# Substitutions in a minibinder directed at a DUF4194 domain-containing protein

The target was a DUF4194 domain-containing protein from Pseudomonadota.

Target sequence: MSQFWENIAARTDGQHTAEEFEAAAYRLVVEQVIYYADRHSRTAYWMIERYERDFKQALAPLGITIEVNRQLRYAFAQPRHEKAGTASVSQTVLALVLRTIYDEAARIGQLTDDGEVVCDLVELEEKYRLMTSRELPAKGELDSLMKTMKRWGIAKKSEEAGGDGDAGVATSQPYVVVIRPAIVNLLGEAALQRLAQWHVVTSPDDAPNESKPEADDANDGEREAI

Starting binder sequence: MSAKEKLRKFFKDNGIDLSEDEIEELFRGMLEEYGDEDAIEELLEEFSAMIKASGRRILRDIIAVLFEARRRYRRRRRR

Co-folded model of the target and the binder:
């Protein structure tokens, strides 16, 4: 057991063991997003939220940054050294469609208490067609894409069928899509704002468009062998 | 038209003026993220269709996707 986690566990009043801290950190890395809204993740979320500095310290040497959204109660991990080829065209397109649905709902205040957006399959099909001029992928491919969206922590299927009052806006379909707030972290809302400011500063009547390397403190470039 | 030329045209058509070095870094980043030039060309076609259908709001999200690929590429090459 790491001495690092033992020291942190000693600072709890017997609330958590070093093994529990280690497991929570591992889950955050493997799952990328930990939601309080998921019952089985609630304790891990509170540990990450309460000991955020310690988790940041534990993961920073691995080139992993974390963000904790305390209002919506989720933690997001961003690995710096991802393998090449982590996305396909169809996965990227679906994520953008889902993000657009999310942003539209958020703009009019139609978020659940956990910051999620419920989207039935009829709505998804219509939006996908409008945005892409293509049909939503067939069931088999859509199921595979939704597994990816779930693995990324940005959307999931919900099989709440039928007759509930809120489910009354749902379709005759067997499930709805729940778009989750970490989709904002995946698509880089803060990076978008910096890019917009960068673009304005480098407009046509301005200096050449040198990229800014500051955001890349990872030191993952060429380095001297020992 | 090559995938890199299509990438350059995509930014030009959307009013974003990038240097050749920036286009090269984006292109290399996209190759590493998506695997080959055919995938890049397909992605740019989808982005263009999305912009026509949804307007400027989706452009911001598309730019974030593209620049994230460049940022990861630069991190892998940084000294």
């Amino acid at each position: 057991m790491s001495q690092f986690w033992e020291n942190i566990a000693a600072r709890t009043d017997g609330q958590h063991t070093a093994e529990e801290f280690e497991a929570a950190a591992y889950r955050l890395v493997v799952e990328q997003v930990i939601y309080y809204a998921d019952r089985h993740s609630r304790t891990a979320y509170w540990m990450i939220e309460r000991y955020e500095r310690d988790f940041k310290q534990a993961l920073a040497p691995l080139g992993i940054t974390i963000e904790v959204n305390r209002q919506l109660r989720y933690a997001f991990a961003q690995p710096r050294h991802e393998k090449a080829g982590t996305a396909s065209v169809s996965q990227t397109v679906l994520a953008l469609v889902l993000r657009t649905i999310y942003d539209e709902a958020a703009r009019i205040g139609q978020l659940t208490d956990d910051g999620e957006v419920v989207c039935d399959l009829v709505e998804l099909e219509e939006k996908y067609r409008l945005m892409t001029s293509r049909e939503l992928p067939a069931k088999g491919e859509l199921d595979s894409l939704m597994k990816t969206m779930k693995r990324w922590g940005i959307a999931k299927k919900s099989e709440e069928a039928g007759g509930d009052g809120d489910a009354g806006v749902a379709t005759s379909q067997p499930y709805v899509v729940v778009i989750r707030p970490a989709i904002v972290n995946l698509l880089g809302e803060a990076a978008l704002q910096r890019l917009a400011q960068w673009h304005v500063v480098t407009s046509p009547d301005d200096a050449p468009n040198e990229s800014k390397p500051e955001a890349d403190d990872a030191n993952d470039g060429e380095r001297e062998a020992i | 038209m090559s995938a890199k030329e299509k990438l350059r045209k995509f930014f030009k058509d959307n009013g974003i003026d990038l240097s050749e070095d920036e286009i090269e870094e984006l292109f290399r980043g996209m190759l590493e993220e998506y695997g080959d030039e055919d995938a890049i060309e397909e992605l740019l076609e989808e982005f263009s269709a999305m912009i026509k259908a949804s307007g400027r709001r989706i452009l911001r999200d598309i730019i974030a996707v593209l620049f994230e690929a460049r940022r990861r590429y630069r991190r892998r090459r940084r000294r």

All structures and effects on binding described here were computed predictions, and none was measured.

## Step 1: S19Y and R79Y

The loop substitutions S19Y and R79Y were together predicted to be damaging, so the starting design remained the parent, the best design so far. Neither original residue had a stable contact with the target. Tyr19 reached target Val201, Tyr79 found no partner, and the binder shifted position. The added contact apparently did not offset the cost, which could not be assigned to either substitution.

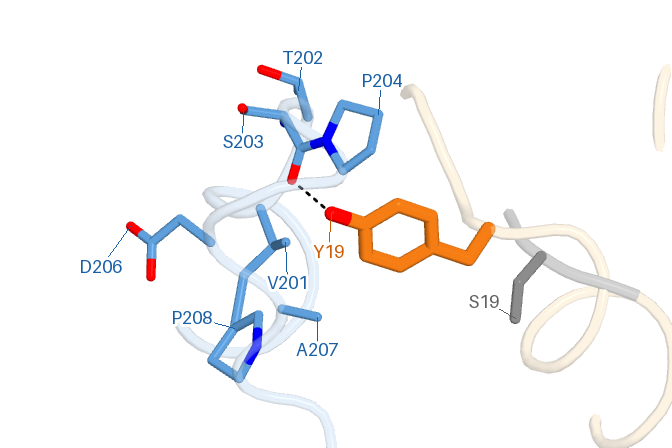
S19Y near target Val201, Thr202 and Pro204, with the old side chain in gray, the new one in orange and target residues in blue. Throughout, dashed lines are the polar contacts of just the one model drawn; the text counts only contacts that most of the models share.

## Step 2: Y34N

By the score, Y34N was far inferior to the parent and was discarded. Tyr34, in binder helix 2, had rested against target Ala87, Ser88 and Thr92 and hydrogen-bonded to Thr92. With asparagine, the binder could not be placed reliably. Asparagine can form hydrogen bonds, but it probably lacked the reach and packing surface of the aromatic side chain.

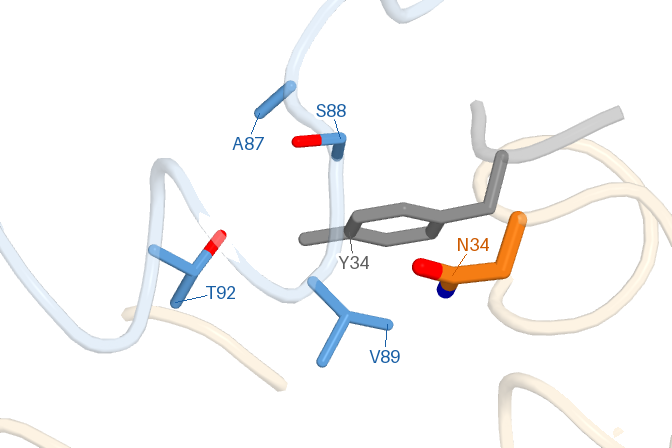
Y34N beside target Ala87, Ser88, Val89 and Thr92.

## Step 3: Y34F, A49N and I58A

Combining Y34F, A49N and I58A was predicted to be severely damaging, and the parent was kept. Phenylalanine preserved the ring of binder Tyr34 but lacked its hydroxyl for bonding to target Thr92. Ala49 in helix 3 had grazed target Met131 and Thr132, while Ile58 in helix 4 had packed against Met131. No dependable binding arrangement emerged. Lost hydrogen bonding and reduced nonpolar packing were both plausible causes.

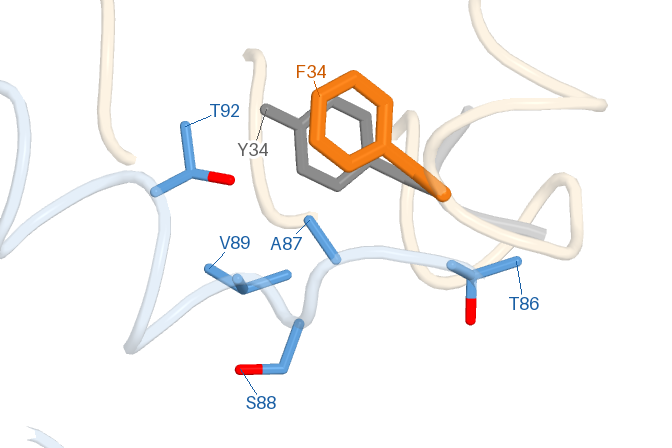
Y34F with target Thr86 to Val89 and Thr92.

## Step 4: S54E

S54E was predicted to be advantageous, and the variant became the parent. Ser54, in binder helix 3, had only brushed target Met131. The longer glutamate packed against that methionine and formed a salt bridge with target Lys127, which presumably outweighed its proximity to the negatively charged target Glu104. The binder also moved, its Glu42 gaining a salt bridge to target Arg134 and its Ala49 meeting target Thr132.

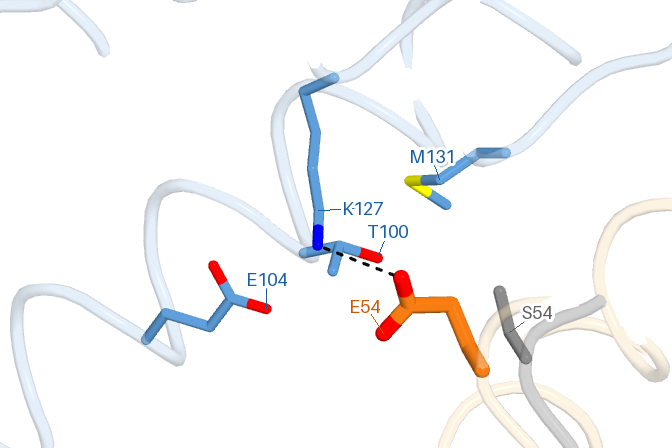
S54E among target Thr100, Glu104, Lys127 and Met131.

## Step 5: E22R, E46D and M50E

The variant carrying E22R, E46D and M50E was greatly inferior by the score and was dropped. In binder helix 3, Met50 had lain against target Val93, Leu96 and Met131, and Glu46 had formed a salt bridge with target Arg134. Glu22 in helix 2 had scarcely reached target Thr202. The new complex could not be modelled with confidence. Placing a charge on the nonpolar patch beneath Met50 was a likely cause, although M50E was not tested alone.

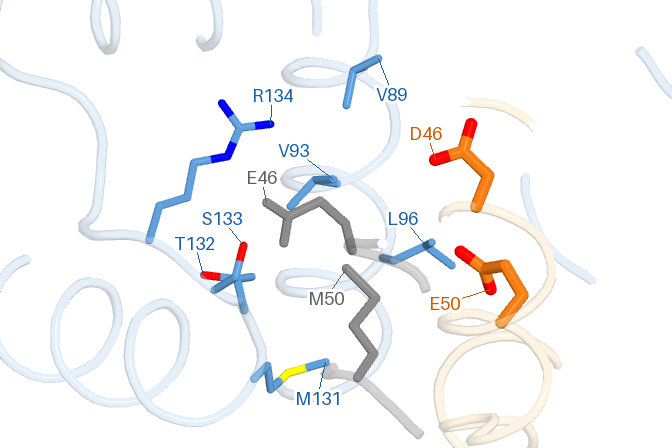
M50E and E46D, superimposed on the parent's pose, with target Val93, Leu96, Met131 and Arg134.

## Step 6: R60Y

R60Y was predicted to be highly damaging and was not retained. Arg60, in binder helix 4, had made only glancing contact with target Leu192 and Leu195. Tyrosine packed against Leu192, but the binder shifted and its Ala49 left target Thr132. Salt bridges also appeared from binder Asp61 and Arg74 to target Arg99 and Glu210, respectively, so the contacts did not readily explain so large a penalty.

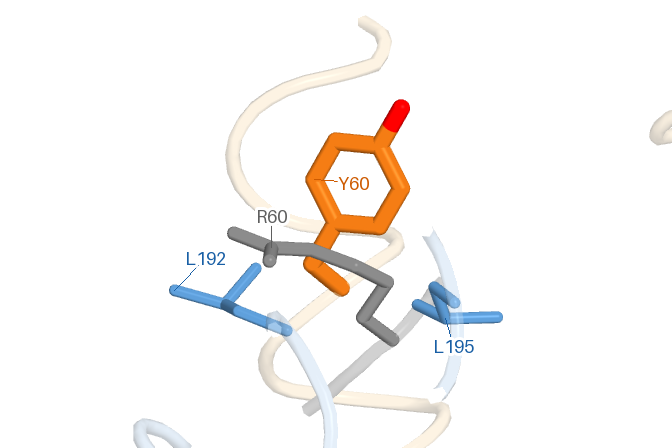
R60Y next to target Leu192 and Leu195.

## Step 7: A39N and R72K

Together, A39N and R72K gave a design superior by the score, and both were carried forward. In helix 3, Asn39 packed against target Val89, which alanine had hardly reached. In helix 4, Lys72 preserved the salt bridge to target Glu82 and hydrogen-bonded to target Thr86 in place of the Lys83 backbone. Binder Glu33 also gained hydrogen bonds to the backbone of target Gly85, Thr86 and Ala87. A closer fit to this target loop may have produced the gain, though neither substitution was isolated.

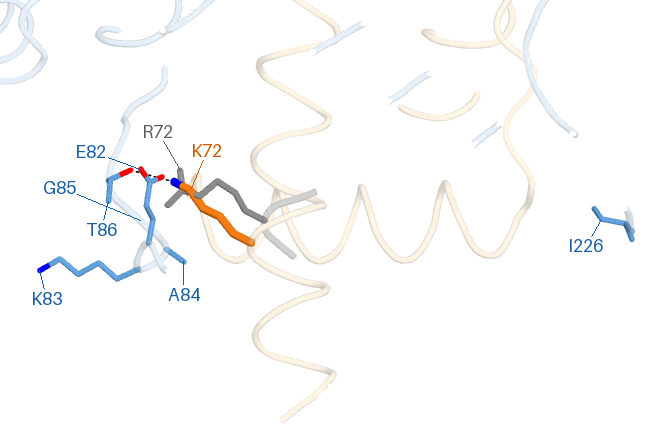
R72K alongside target Glu82 to Thr86.

## Step 8: I63M, E68N and R70L

The helix 4 substitutions I63M, E68N and R70L were jointly predicted to be advantageous and defined the new parent. Met63 reached target Leu192, whereas isoleucine had lacked a stable partner in the parent. Asn68 removed a negative charge near target Glu82 and lay against target Leu195. Position 70 made no persistent contact before or after.

Elsewhere, binder Phe67 met target Leu192, and binder Asp61 exchanged its proximity to target Asp103 for a hydrogen bond to the Gly188 backbone. Reduced repulsion and added packing offered a reasonable explanation for the group's effect.

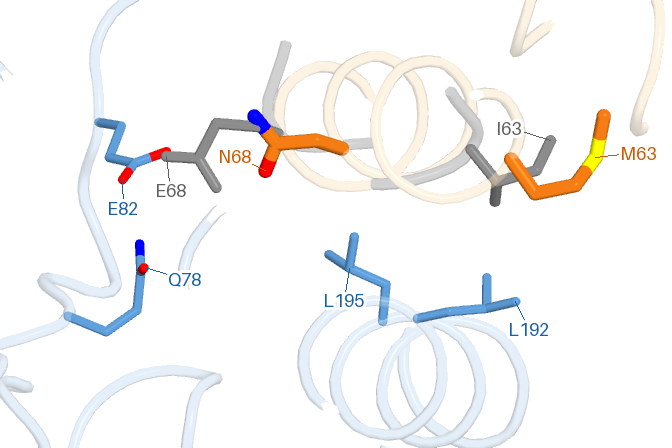
E68N and I63M with target Gln78, Glu82, Leu192 and Leu195.

## Step 9: D17N, L18M and D61L

Introducing D17N, L18M and D61L left the design far inferior by the score, and the parent stood. Binder loop positions 17 and 18, previously without stable contacts, both engaged target Trp198. Leu61 in helix 4 lay against target Arg99 but gave up the hydrogen bond to Gly188. The binder shifted, and its Glu33 lost hydrogen bonds to target Gly85 and Thr86. These polar contacts may have mattered more than those gained.

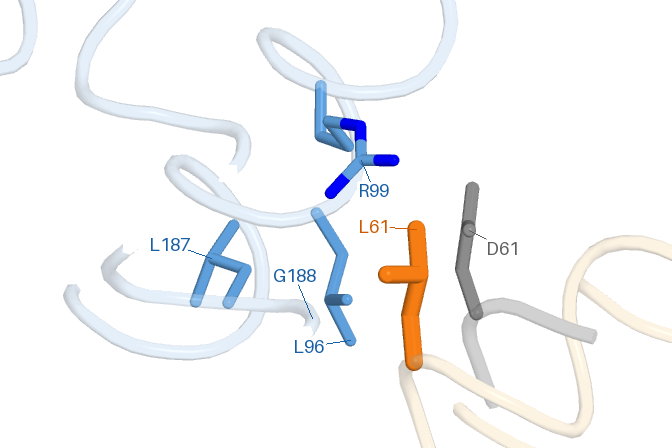
D61L near target Leu96, Arg99, Leu187 and Gly188.

## Step 10: D17N, A49N and D61L

The related set D17N, A49N and D61L was predicted to be damaging and was rejected. Binder Asn17 had no lasting contact, and Asn49 only skimmed target Met131 and Thr132. Leu61 again traded the bond to target Gly188 for packing against Arg99, and binder Glu33 again lost bonds to the target backbone as the pose changed. The recurrence suggested D61L as a cause, but both variants also shared D17N.

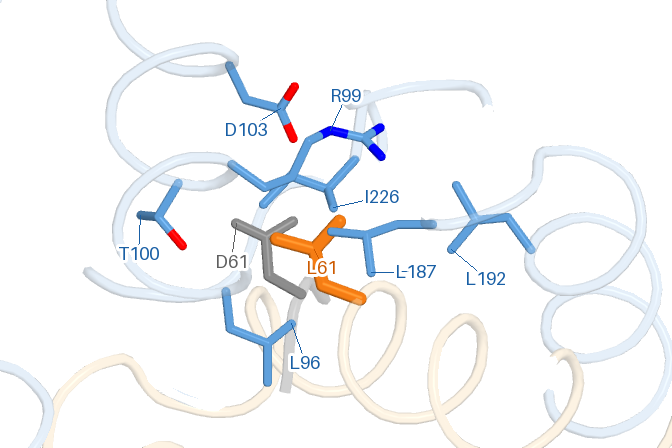
D61L with target Leu96, Arg99, Asp103 and Leu192.

## Step 11: E22D and F67Y

A strongly damaging effect was predicted for E22D with F67Y, and neither was kept. In helix 2, Asp22 contacted target Trp198, where glutamate had grazed target His199. In helix 4, Phe67 had packed against target Leu192, whereas Tyr67 lay against Arg194 and Leu195. The binder moved, and its Glu33 lost hydrogen bonds to the target loop. The added hydroxyl may have suited the leucine surface poorly, although E22D could also have contributed.

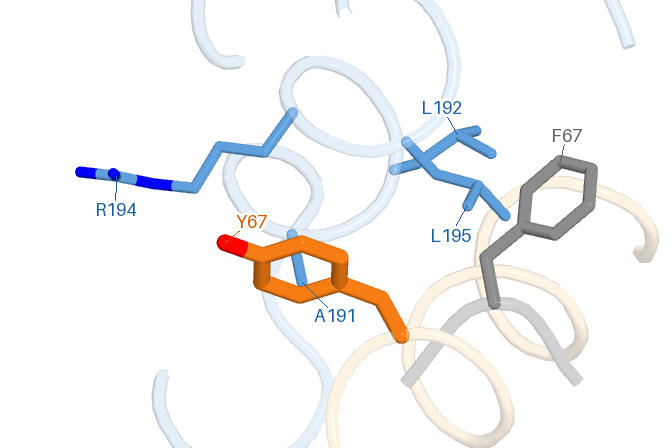
F67Y beside target Ala191, Leu192, Arg194 and Leu195.

## Step 12: D61L

On its own, D61L was far inferior to the parent by the score and was discarded. The leucine side chain could not reproduce the hydrogen bond from binder Asp61 to the backbone of target Gly188, and no reliable complex was obtained. This substitution was thus sufficient for a large predicted loss, consistent with a need for a polar group here. Why the penalty was smaller in step 10 remained unclear.

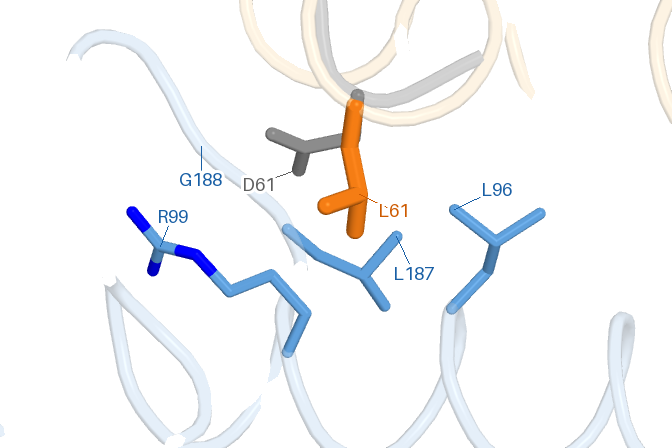
D61L, overlaid on the parent's pose, with target Leu96, Arg99, Leu187 and Gly188.

## Step 13: E46I, A49N and R56E

E46I, A49N and R56E were predicted to be tolerated, with no clear gain, so the parent was unchanged. In helix 3, Ile46 lost the salt bridge to target Arg134 but still packed against Val93 and Arg134 and also reached Thr132. Binder Asn49 hydrogen-bonded to the backbone of that threonine, while position 56 in helix 4 remained without a partner. These gains may have balanced the lost salt bridge and the lost packing of binder Tyr34 and Leu43 against target Thr92.

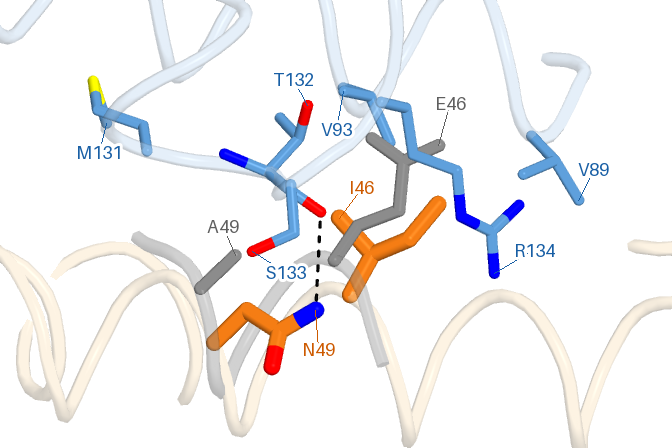
E46I and A49N near target Val93, Met131, Thr132 and Arg134.

## Step 14: L70M and R74W

Pairing L70M with R74W in helix 4 was predicted to be very damaging, and the pair was dropped. Neither leucine nor methionine at position 70 engaged the target stably. Binder Arg74 had hydrogen-bonded to target His199, and tryptophan offered no replacement contact. The binder shifted, losing bonds between its Glu33 and target Thr86. Removal of the Arg74 interaction was the more evident explanation, but it was not tested separately.

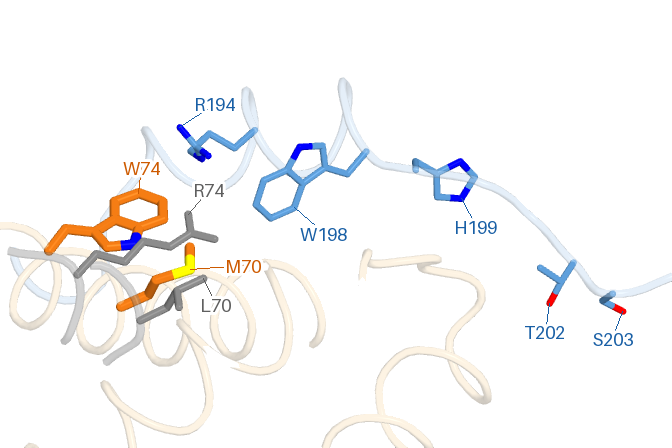
R74W and L70M with target Arg194, Trp198 and His199.

## Step 15: E33R, R75H and R79E

With E33R, R75H and R79E, the design was inferior by the score and was not adopted. Arg33, in helix 2, retained a bond to the backbone of target Gly85 and contacted Ala87, but lost glutamate's bonds to Thr86. His75, in helix 4, relieved a like-charge approach to target Arg80 and hydrogen-bonded to His81, but left Trp198. Binder Glu79 stayed free. The pose changed, separating binder Asp61 from target Gly188 and binder Phe67 from target Leu192, which may have outweighed the local gains.

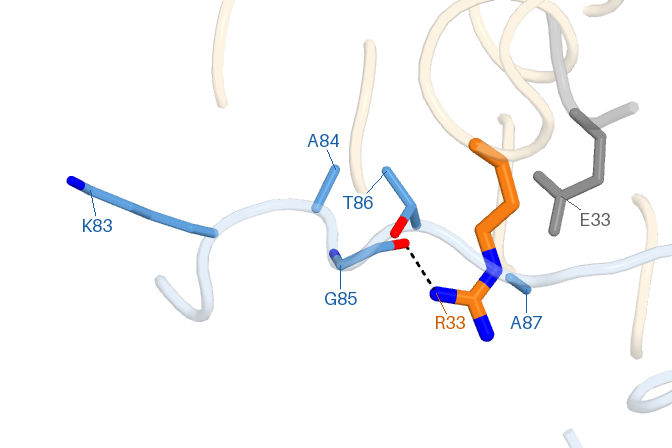
E33R alongside target Lys83 to Ala87.

## Step 16: E33T

The single substitution E33T was predicted to be damaging, and the parent was retained. The hydrogen bonds from binder Glu33 to target Gly85 and Thr86 gave way to a main-chain bond with Ala87. The binder shifted, and its Asp61 again lost target Gly188. As neither threonine nor arginine reproduced the bonds to Thr86, this loop probably favored both the reach and the carboxylate of glutamate.

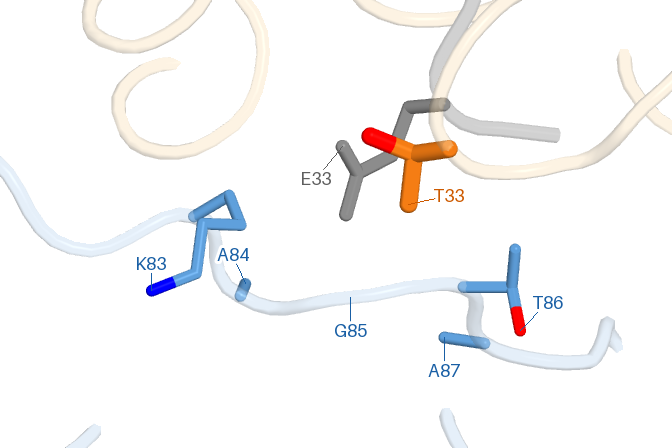
E33T beside target Lys83 to Ala87.

## Step 17: E46I

E46I alone was about level with the parent by the score and was not carried forward. Isoleucine again packed against target Val93, Thr132 and Arg134 without the salt bridge, while binder Tyr34 and Leu43 lost some packing. The charge at position 46 therefore appeared dispensable when the side chain still covered this surface.

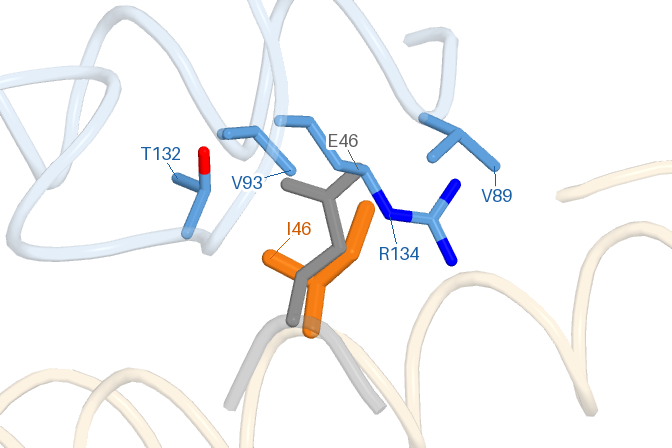
E46I among target Val89, Val93, Thr132 and Arg134.

## The design with A39N, S54E, I63M, E68N, R70L and R72K

The best design overall was the parent established in step 8, which included the substitutions from steps 4 and 7. It was far superior to the starting binder by the score, and its interface was modelled with confidence.

Final binder sequence: MSAKEKLRKFFKDNGIDLSEDEIEELFRGMLEEYGDEDNIEELLEEFSAMIKAEGRRILRDIMAVLFNALRKYRRRRRR

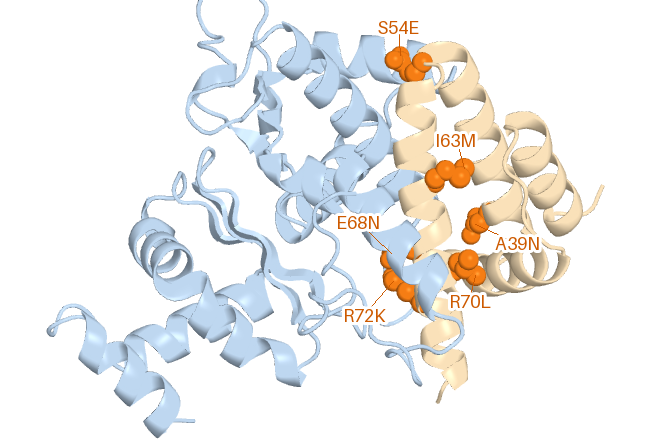
The whole final complex, with the target in pale blue, the binder in pale orange and side chains that differ from the start as orange spheres.

Along the target stretch from Glu82 to Thr92, the predictions favored glutamate at binder position 33 for hydrogen bonding, tyrosine at 34 for packing and bonding to Thr92, and a positive residue at 72 opposite Glu82. In helix 3, they favored nonpolar Leu43, Phe47 and Met50 over the surface formed by target Val89, Thr92, Val93, Leu96 and Met131, with binder Glu54 reaching target Lys127. Position 46 accepted either glutamate or isoleucine.

In helix 4, the clearest preference was for aspartate over leucine at 61, facing the backbone of target Gly188. Evidence from combined substitutions also favored nonpolar Met63 and Phe67 against target Leu192, neutral Asn68 in place of an acid near target Glu82, and Arg74 bonded to target His199.

The predictions argued against shortening binder Glu33 or Tyr34, placing leucine at 61 or tyrosine at 60 and, less directly, putting a charge at 50. New nonpolar contacts were generally a poor exchange when they came with the loss of hydrogen bonds to target Gly85, Thr86 or Gly188.